Target, Arm DNA-binding domain-containing protein from Taibaiella soli: MWESFSLLFYLKKPKKYVDGPRYVYMRITVNELIHEISCKRMWDPKRWNPWKQRASGHQEDAKALNDYLEILTVKVFNARVELYNANQDITAAAIKKIIAPCVSRKDKDSLSRMHVARE

Starting binder: SLRRKVKRFARRAARIANFKFFNENREPMTLEETLEFLETADEKTLRKFYRFYRAAYEAYRDIFEEEEQQ

All structures and binding effects here are computational predictions, not experimental measurements.

## Variant 1

Q: How does the binder respond to E24Y/E66D?

A: It is predicted to bind more weakly. In the starting design, our reference, Glu24 rests against target Trp2 and Glu66 forms a salt bridge with target Lys13. Aspartate's shorter reach might strain that bridge, but the variant has no reliable pose to check.

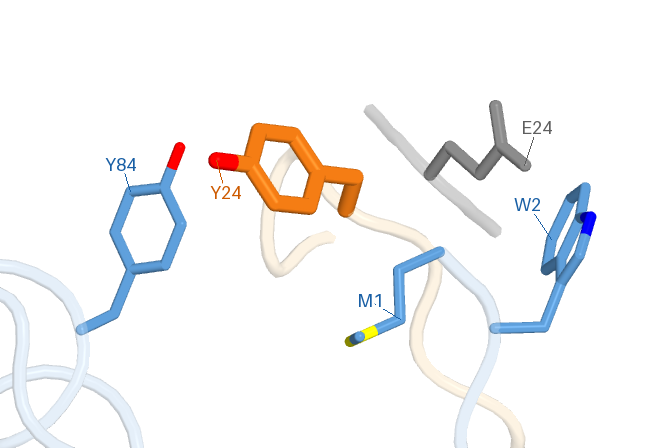
E24Y near target Met1, Trp2 and Tyr84, with the old side chain gray, the new one orange and target residues blue. Dashes in these pictures mark polar contacts in a single prediction; only those that persist from model to model count as bonds in the text.

## Variant 2

Q: What does F49L/R51Y do?

A: The pair brings a predicted loss. In the reference's third helix, Phe49 touches target Trp2 and Arg51 pairs with target Glu32. The replacements remove an aromatic ring and a positive charge, respectively, but the resulting placement is uncertain and either could be responsible.

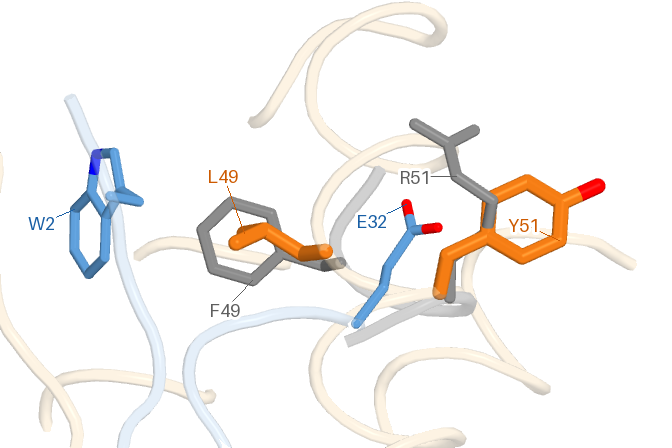
F49L/R51Y beside target Trp2 and Glu32.

## Variant 3

Q: How does F49Y/A55N compare with the reference?

A: It underperforms in silico. Binder Phe49 lies against target Trp2, while Ala55 only grazes target Asn31. Both replacements add polar bulk that may be hard to accommodate, though no dependable pose emerges.

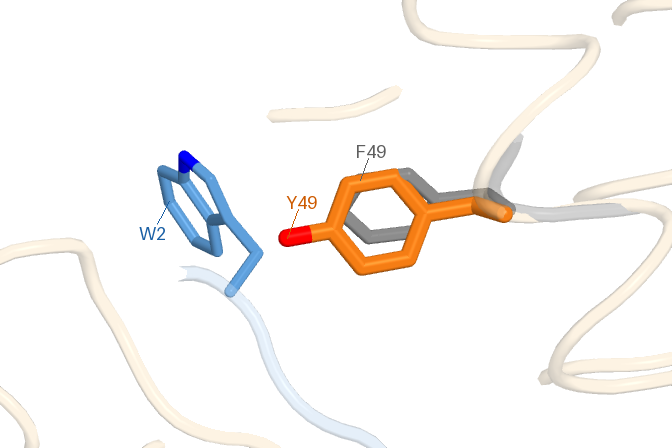
F49Y near target Trp2, with the variant laid onto the earlier pose.

## Variant 4

Q: What follows from F21Y/F52I?

A: A weaker binder is expected. Phe21, on the binder's strand, covers target Trp2, Glu3 and Ser4, and helical Phe52 meets target Ser4, Asn31 and Glu32. Isoleucine may cover less surface than that ring, but the pose is unresolved and the added hydroxyl at 21 could also matter.

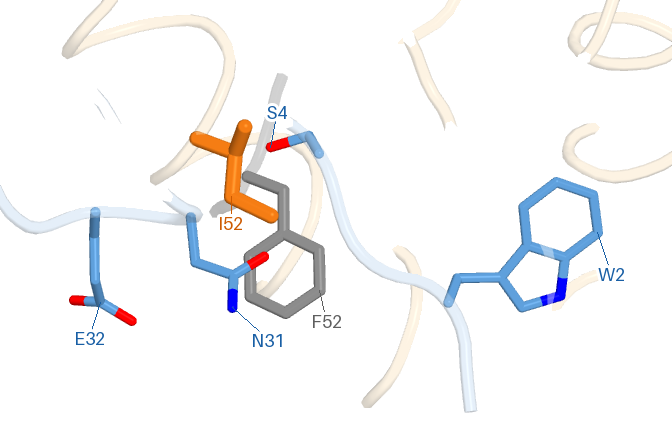
F52I among target Trp2, Ser4, Asn31 and Glu32.

## Variant 5

Q: What happens with F19R/R26D?

A: The variant is predicted to bind more weakly and cannot be placed with confidence. In the reference, Phe19 lies over target Ser4 and Ser6, and loop residue Arg26 leans on target Tyr84. Charging the first position or reversing the charge of the second could disturb this packing.

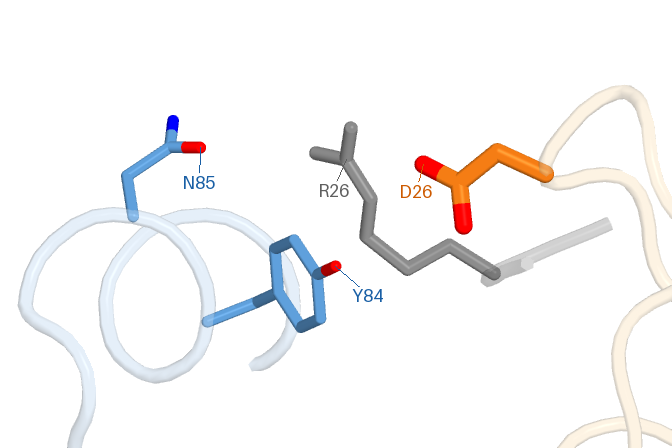
R26D near target Tyr84 and Asn85, with the variant laid onto the earlier pose.

## Variant 6

Q: How does F21V/A59P fare?

A: It outperforms in silico and becomes the reference. Binder Ala59 only brushed target Leu8 and Arg27, whereas Pro59 sits against both and Tyr10. Val21 gives up the phenylalanine's packing and just skims target Phe5. Binder Ile16 gains target Trp51 and Gln53, and Phe52 trades target Glu32 for Phe5. Proline may fill space and stiffen its loop, but neither replacement is tested alone.

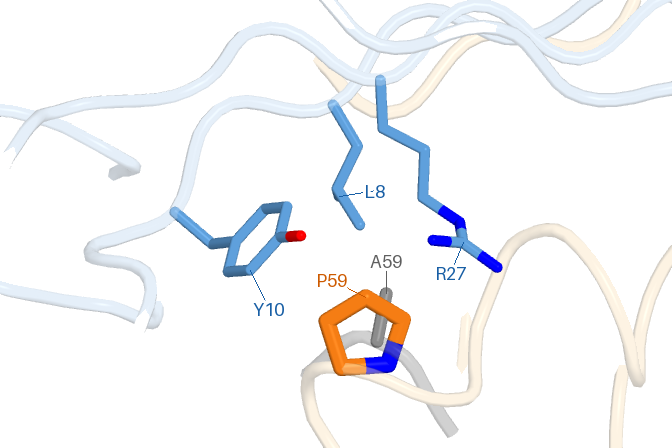
A59P beside target Leu8, Tyr10 and Arg27, with the old binder laid onto the new pose.

## Variant 7

Q: What is the effect of A55G?

A: It gives a predicted gain and is carried forward. Binder Gly55 keeps alanine's backbone hydrogen bond to target Arg27 but loses its contact with target Ile34. The contacts do not explain the gain; perhaps removing the methyl group lets the helix settle more comfortably.

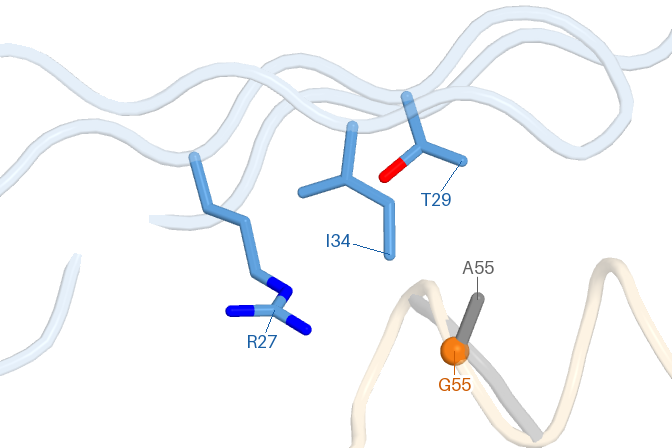
A55G near target Arg27, Thr29 and Ile34.

## Variant 8

Q: Where does F19H/A56D leave the design?

A: It is expected to be a much weaker binder, with no trustworthy pose. The reference has Phe19 against target Ser6 and Ala56 against target Thr29. Burying a carboxylate in alanine's place could be costly, although the more polar histidine may contribute.

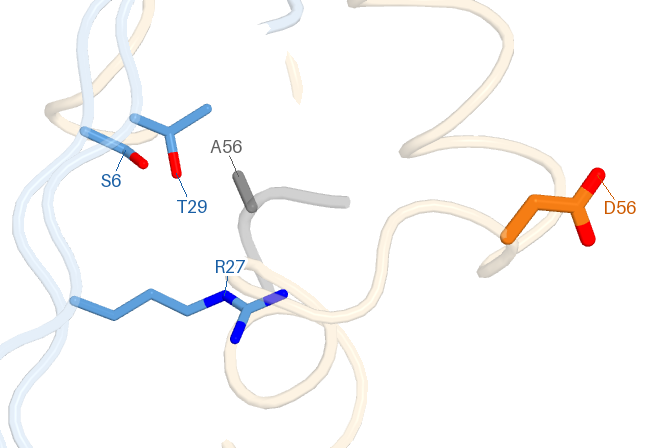
A56D near target Ser6, Arg27 and Thr29, with the variant laid onto the earlier pose.

## Variant 9

Q: What does R51K change?

A: Predicted binding is about the same, and the reference keeps arginine. Binder Lys51 still touches target Glu32 but does not form the salt bridge, suggesting that the bridge contributes little.

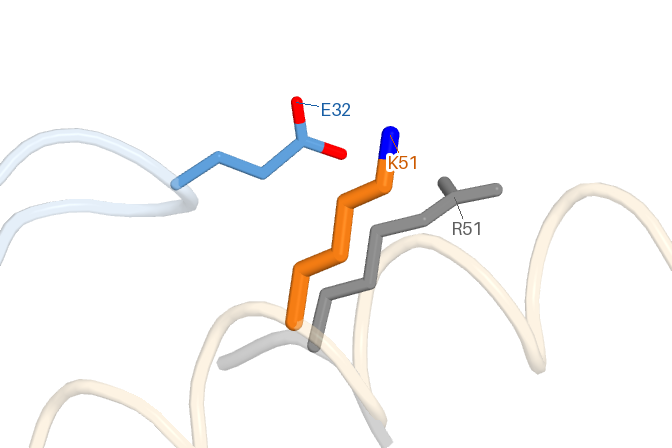
R51K beside target Glu32.

## Variant 10

Q: How does F22R/I63V perform?

A: The result is a predicted loss. Binder Phe22 made a backbone hydrogen bond to target Glu3 and packed against Glu3, Phe5 and Arg80; Arg22 merely grazes target Phe77. Backbone bonds from binder Asn18 to target Leu7 and from Lys20 to target Phe5 also vanish. Val63 retains isoleucine's contacts with target Pro50 and Trp51, so disrupted strand pairing from F22R is the likelier, though unisolated, cause.

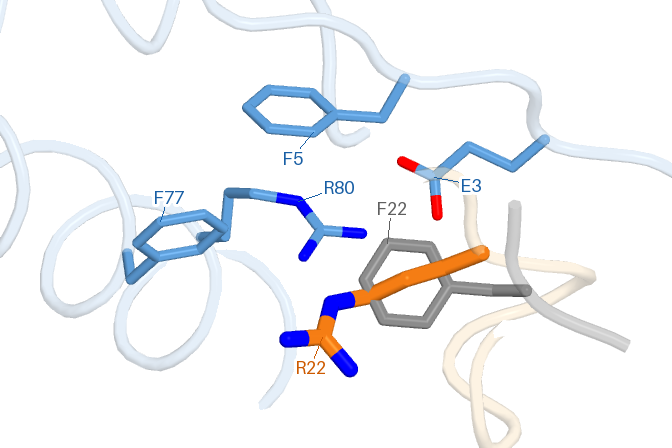
F22R near target Glu3, Phe5, Phe77 and Arg80.

## Variant 11

Q: What comes of R26N/T34I?

A: It is predicted to bind much more tightly and becomes the reference. Binder Asn26 preserves the contact with target Tyr84 and adds a hydrogen bond to target Arg80, where a neutral amide plausibly suits better than another positive charge. Binder position 34 has no lasting target contact before or after, but could act through the fold, so credit cannot be divided.

Binder Tyr57 also gains a hydrogen bond to target Ser6 and packing with Leu8, while Phe19, Lys20 and Phe64 lose some packing.

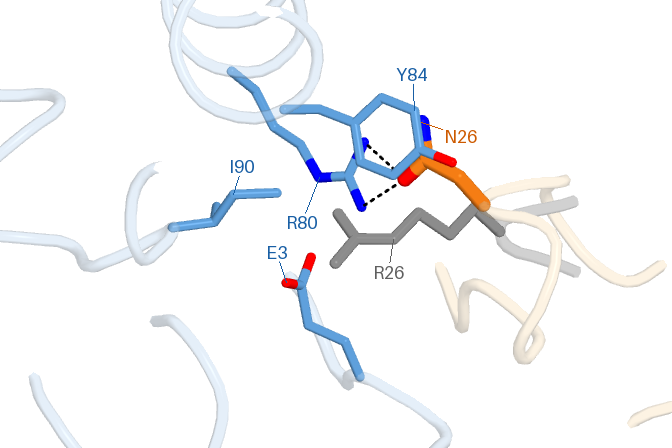
R26N among target Glu3, Arg80, Tyr84 and Ile90.

## Variant 12

Q: What does A56E/I63M produce?

A: It produces a large predicted loss and no reliable placement. Binder Ala56 had touched target Thr29 and bonded through its backbone to Arg27, while Ile63 rested on target Pro50 and Trp51. As with aspartate, an acid at 56 may not fit, but both were tested alongside another replacement.

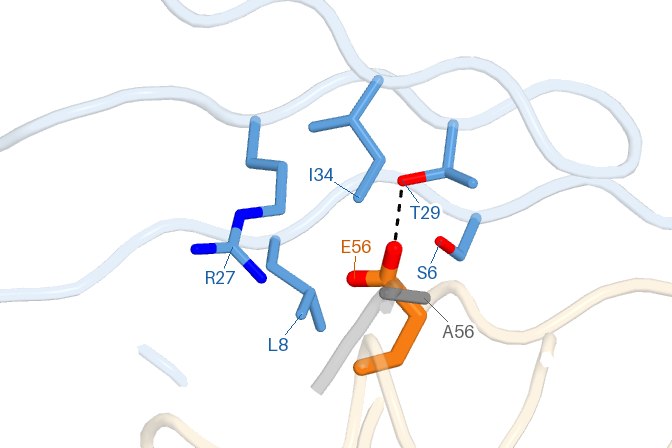
A56E near target Ser6, Leu8, Arg27, Thr29 and Ile34.

## Variant 13

Q: How does the design take E58D/I63E?

A: It underperforms heavily in silico. Binder position 58 hardly reaches target Arg27 with either acid. Glu63, however, abandons target Pro50 and Trp51, and binder Ile16 loses target Trp51 and Gln53. A charge facing this nonpolar patch is the more probable problem.

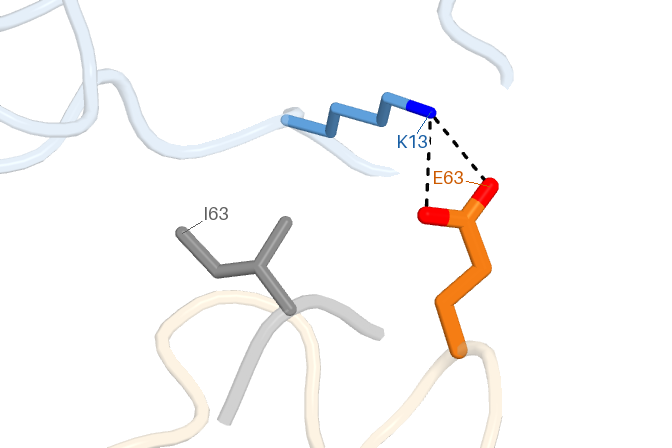
I63E with target Lys13, the old binder laid onto the new pose.

## Variant 14

Q: What is the outcome of K20N/E58W?

A: A much weaker binder is expected. Binder Asn20 keeps the backbone bond to target Phe5 but misses Phe77, which lysine's long carbon chain reached. Trp58, like glutamate, only brushes target Arg27. Binder Tyr57 also loses its hydrogen bond to target Ser6 and packing with Leu8, and either replacement could drive the loss.

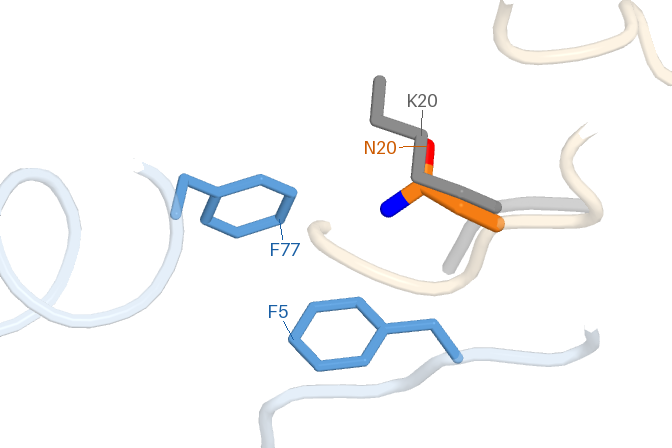
K20N beside target Phe5 and Phe77.

## Variant 15

Q: How does F37E affect the binder?

A: It is predicted to bind far more weakly. Glu37, in the second helix, still touches target Trp2, but a carboxylate is probably a poorer partner for the indole than a phenyl ring. Nearby packing rearranges, with binder Val21 and Met29 gaining Trp2 and Lys48 losing it, and Tyr57's bond to target Ser6 disappears.

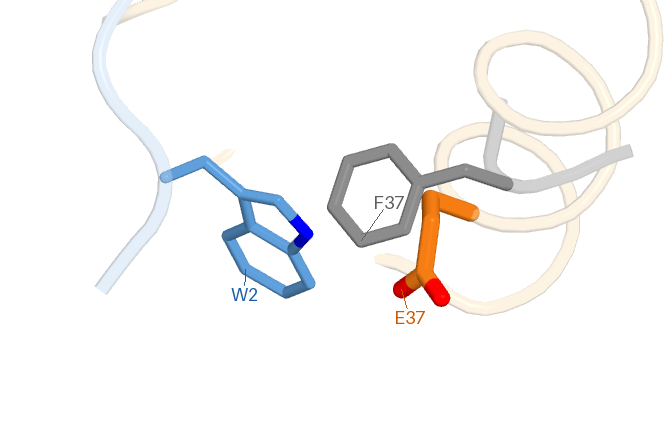
F37E beside target Trp2.

## Variant 16

Q: What results from V21R?

A: The predicted loss is large. Binder Val21 only skimmed target Trp2, Glu3 and Ser4, whereas Arg21 packs against the first two and hydrogen-bonds to Ser4. Yet binder Thr45 and Lys48 lose Trp2, and Phe22 loses its packing with target Glu3. The long, charged side chain may displace better interactions than it creates.

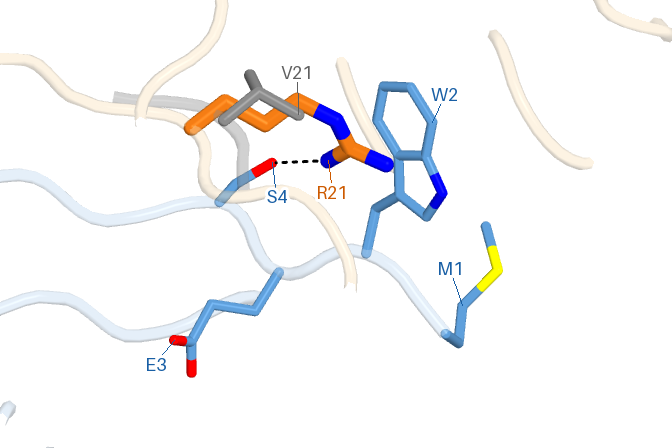
V21R near target Met1, Trp2, Glu3 and Ser4.

## Variant 17

Q: How does N26F compare?

A: It underperforms by a wide margin in silico. Binder Phe26 spreads across target Arg80, Val81, Tyr84 and Ile90 but cannot make asparagine's hydrogen bond to Arg80, and Phe22 no longer packs with target Glu3. This site seems to prefer a compact, neutral hydrogen-bonding partner to extra hydrophobic coverage.

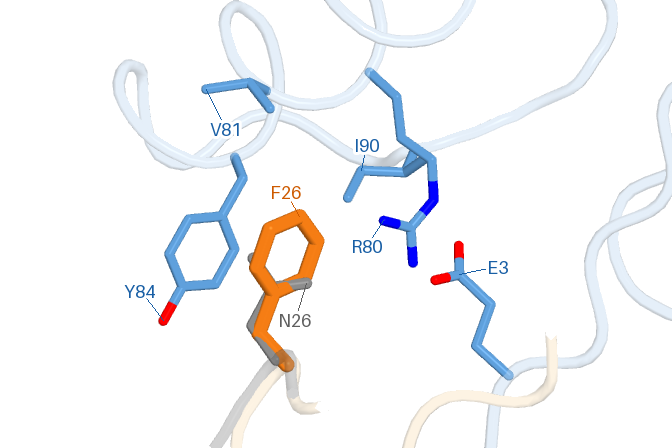
N26F among target Glu3, Arg80, Val81, Tyr84 and Ile90.

## Variant 18

Q: What does I63Y bring?

A: The variant is expected to be a far weaker binder. Binder Tyr63 keeps target Pro50 and Trp51, but Phe64 gains Trp51 as Ile16 loses it. Farther away, Phe22 and Thr45 lose packing with target Glu3 and Trp2, respectively. The larger ring may shift the whole binder.

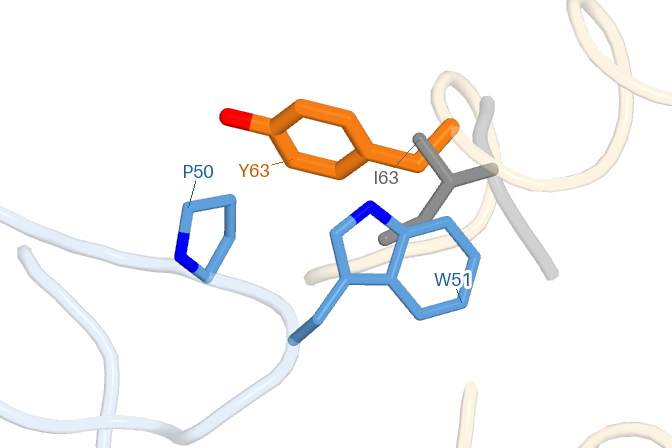
I63Y beside target Pro50 and Trp51.

## What this target wants

The best design is variant 11, which carries F21V/R26N/T34I/A55G/A59P and is predicted to bind much more tightly than the start.

Its sequence: SLRRKVKRFARRAARIANFKVFNENNEPMTLEEILEFLETADEKTLRKFYRFYRGAYEPYRDIFEEEEQQ

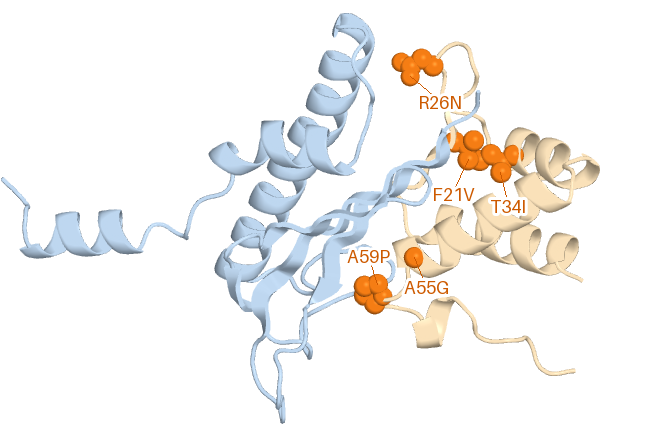
The final complex, with the target pale blue, the binder pale orange and side chains that differ from the start as orange spheres.

The predictions favor backbone pairing of binder Asn18, Lys20 and Phe22 with target Leu7, Phe5 and Glu3, supported by a long side chain at 20, an aromatic ring at 22 and compact valine at 21. Neutral Asn26 suits target Arg80, and binder Phe37 and Phe49 give target Trp2 aromatic partners.

Along the target's sheet, the models favor small binder residues at 55 and 56, proline at 59, and aromatic packing from Phe52, Tyr57 and Tyr60, with both tyrosines also making hydrogen bonds. Medium-sized aliphatic residues, binder Ile16 and Ile63, suit the patch around target Trp51. Position 51 of the binder accepts arginine or lysine.

The predictions disfavor arginine at binder position 21, phenylalanine at 26, glutamate at 37 and tyrosine at 63. Paired replacements also caution, less firmly, against arginine at 22 and acids at 56 or 63. Added contacts alone are a poor guide when the surrounding packing and hydrogen bonds give way.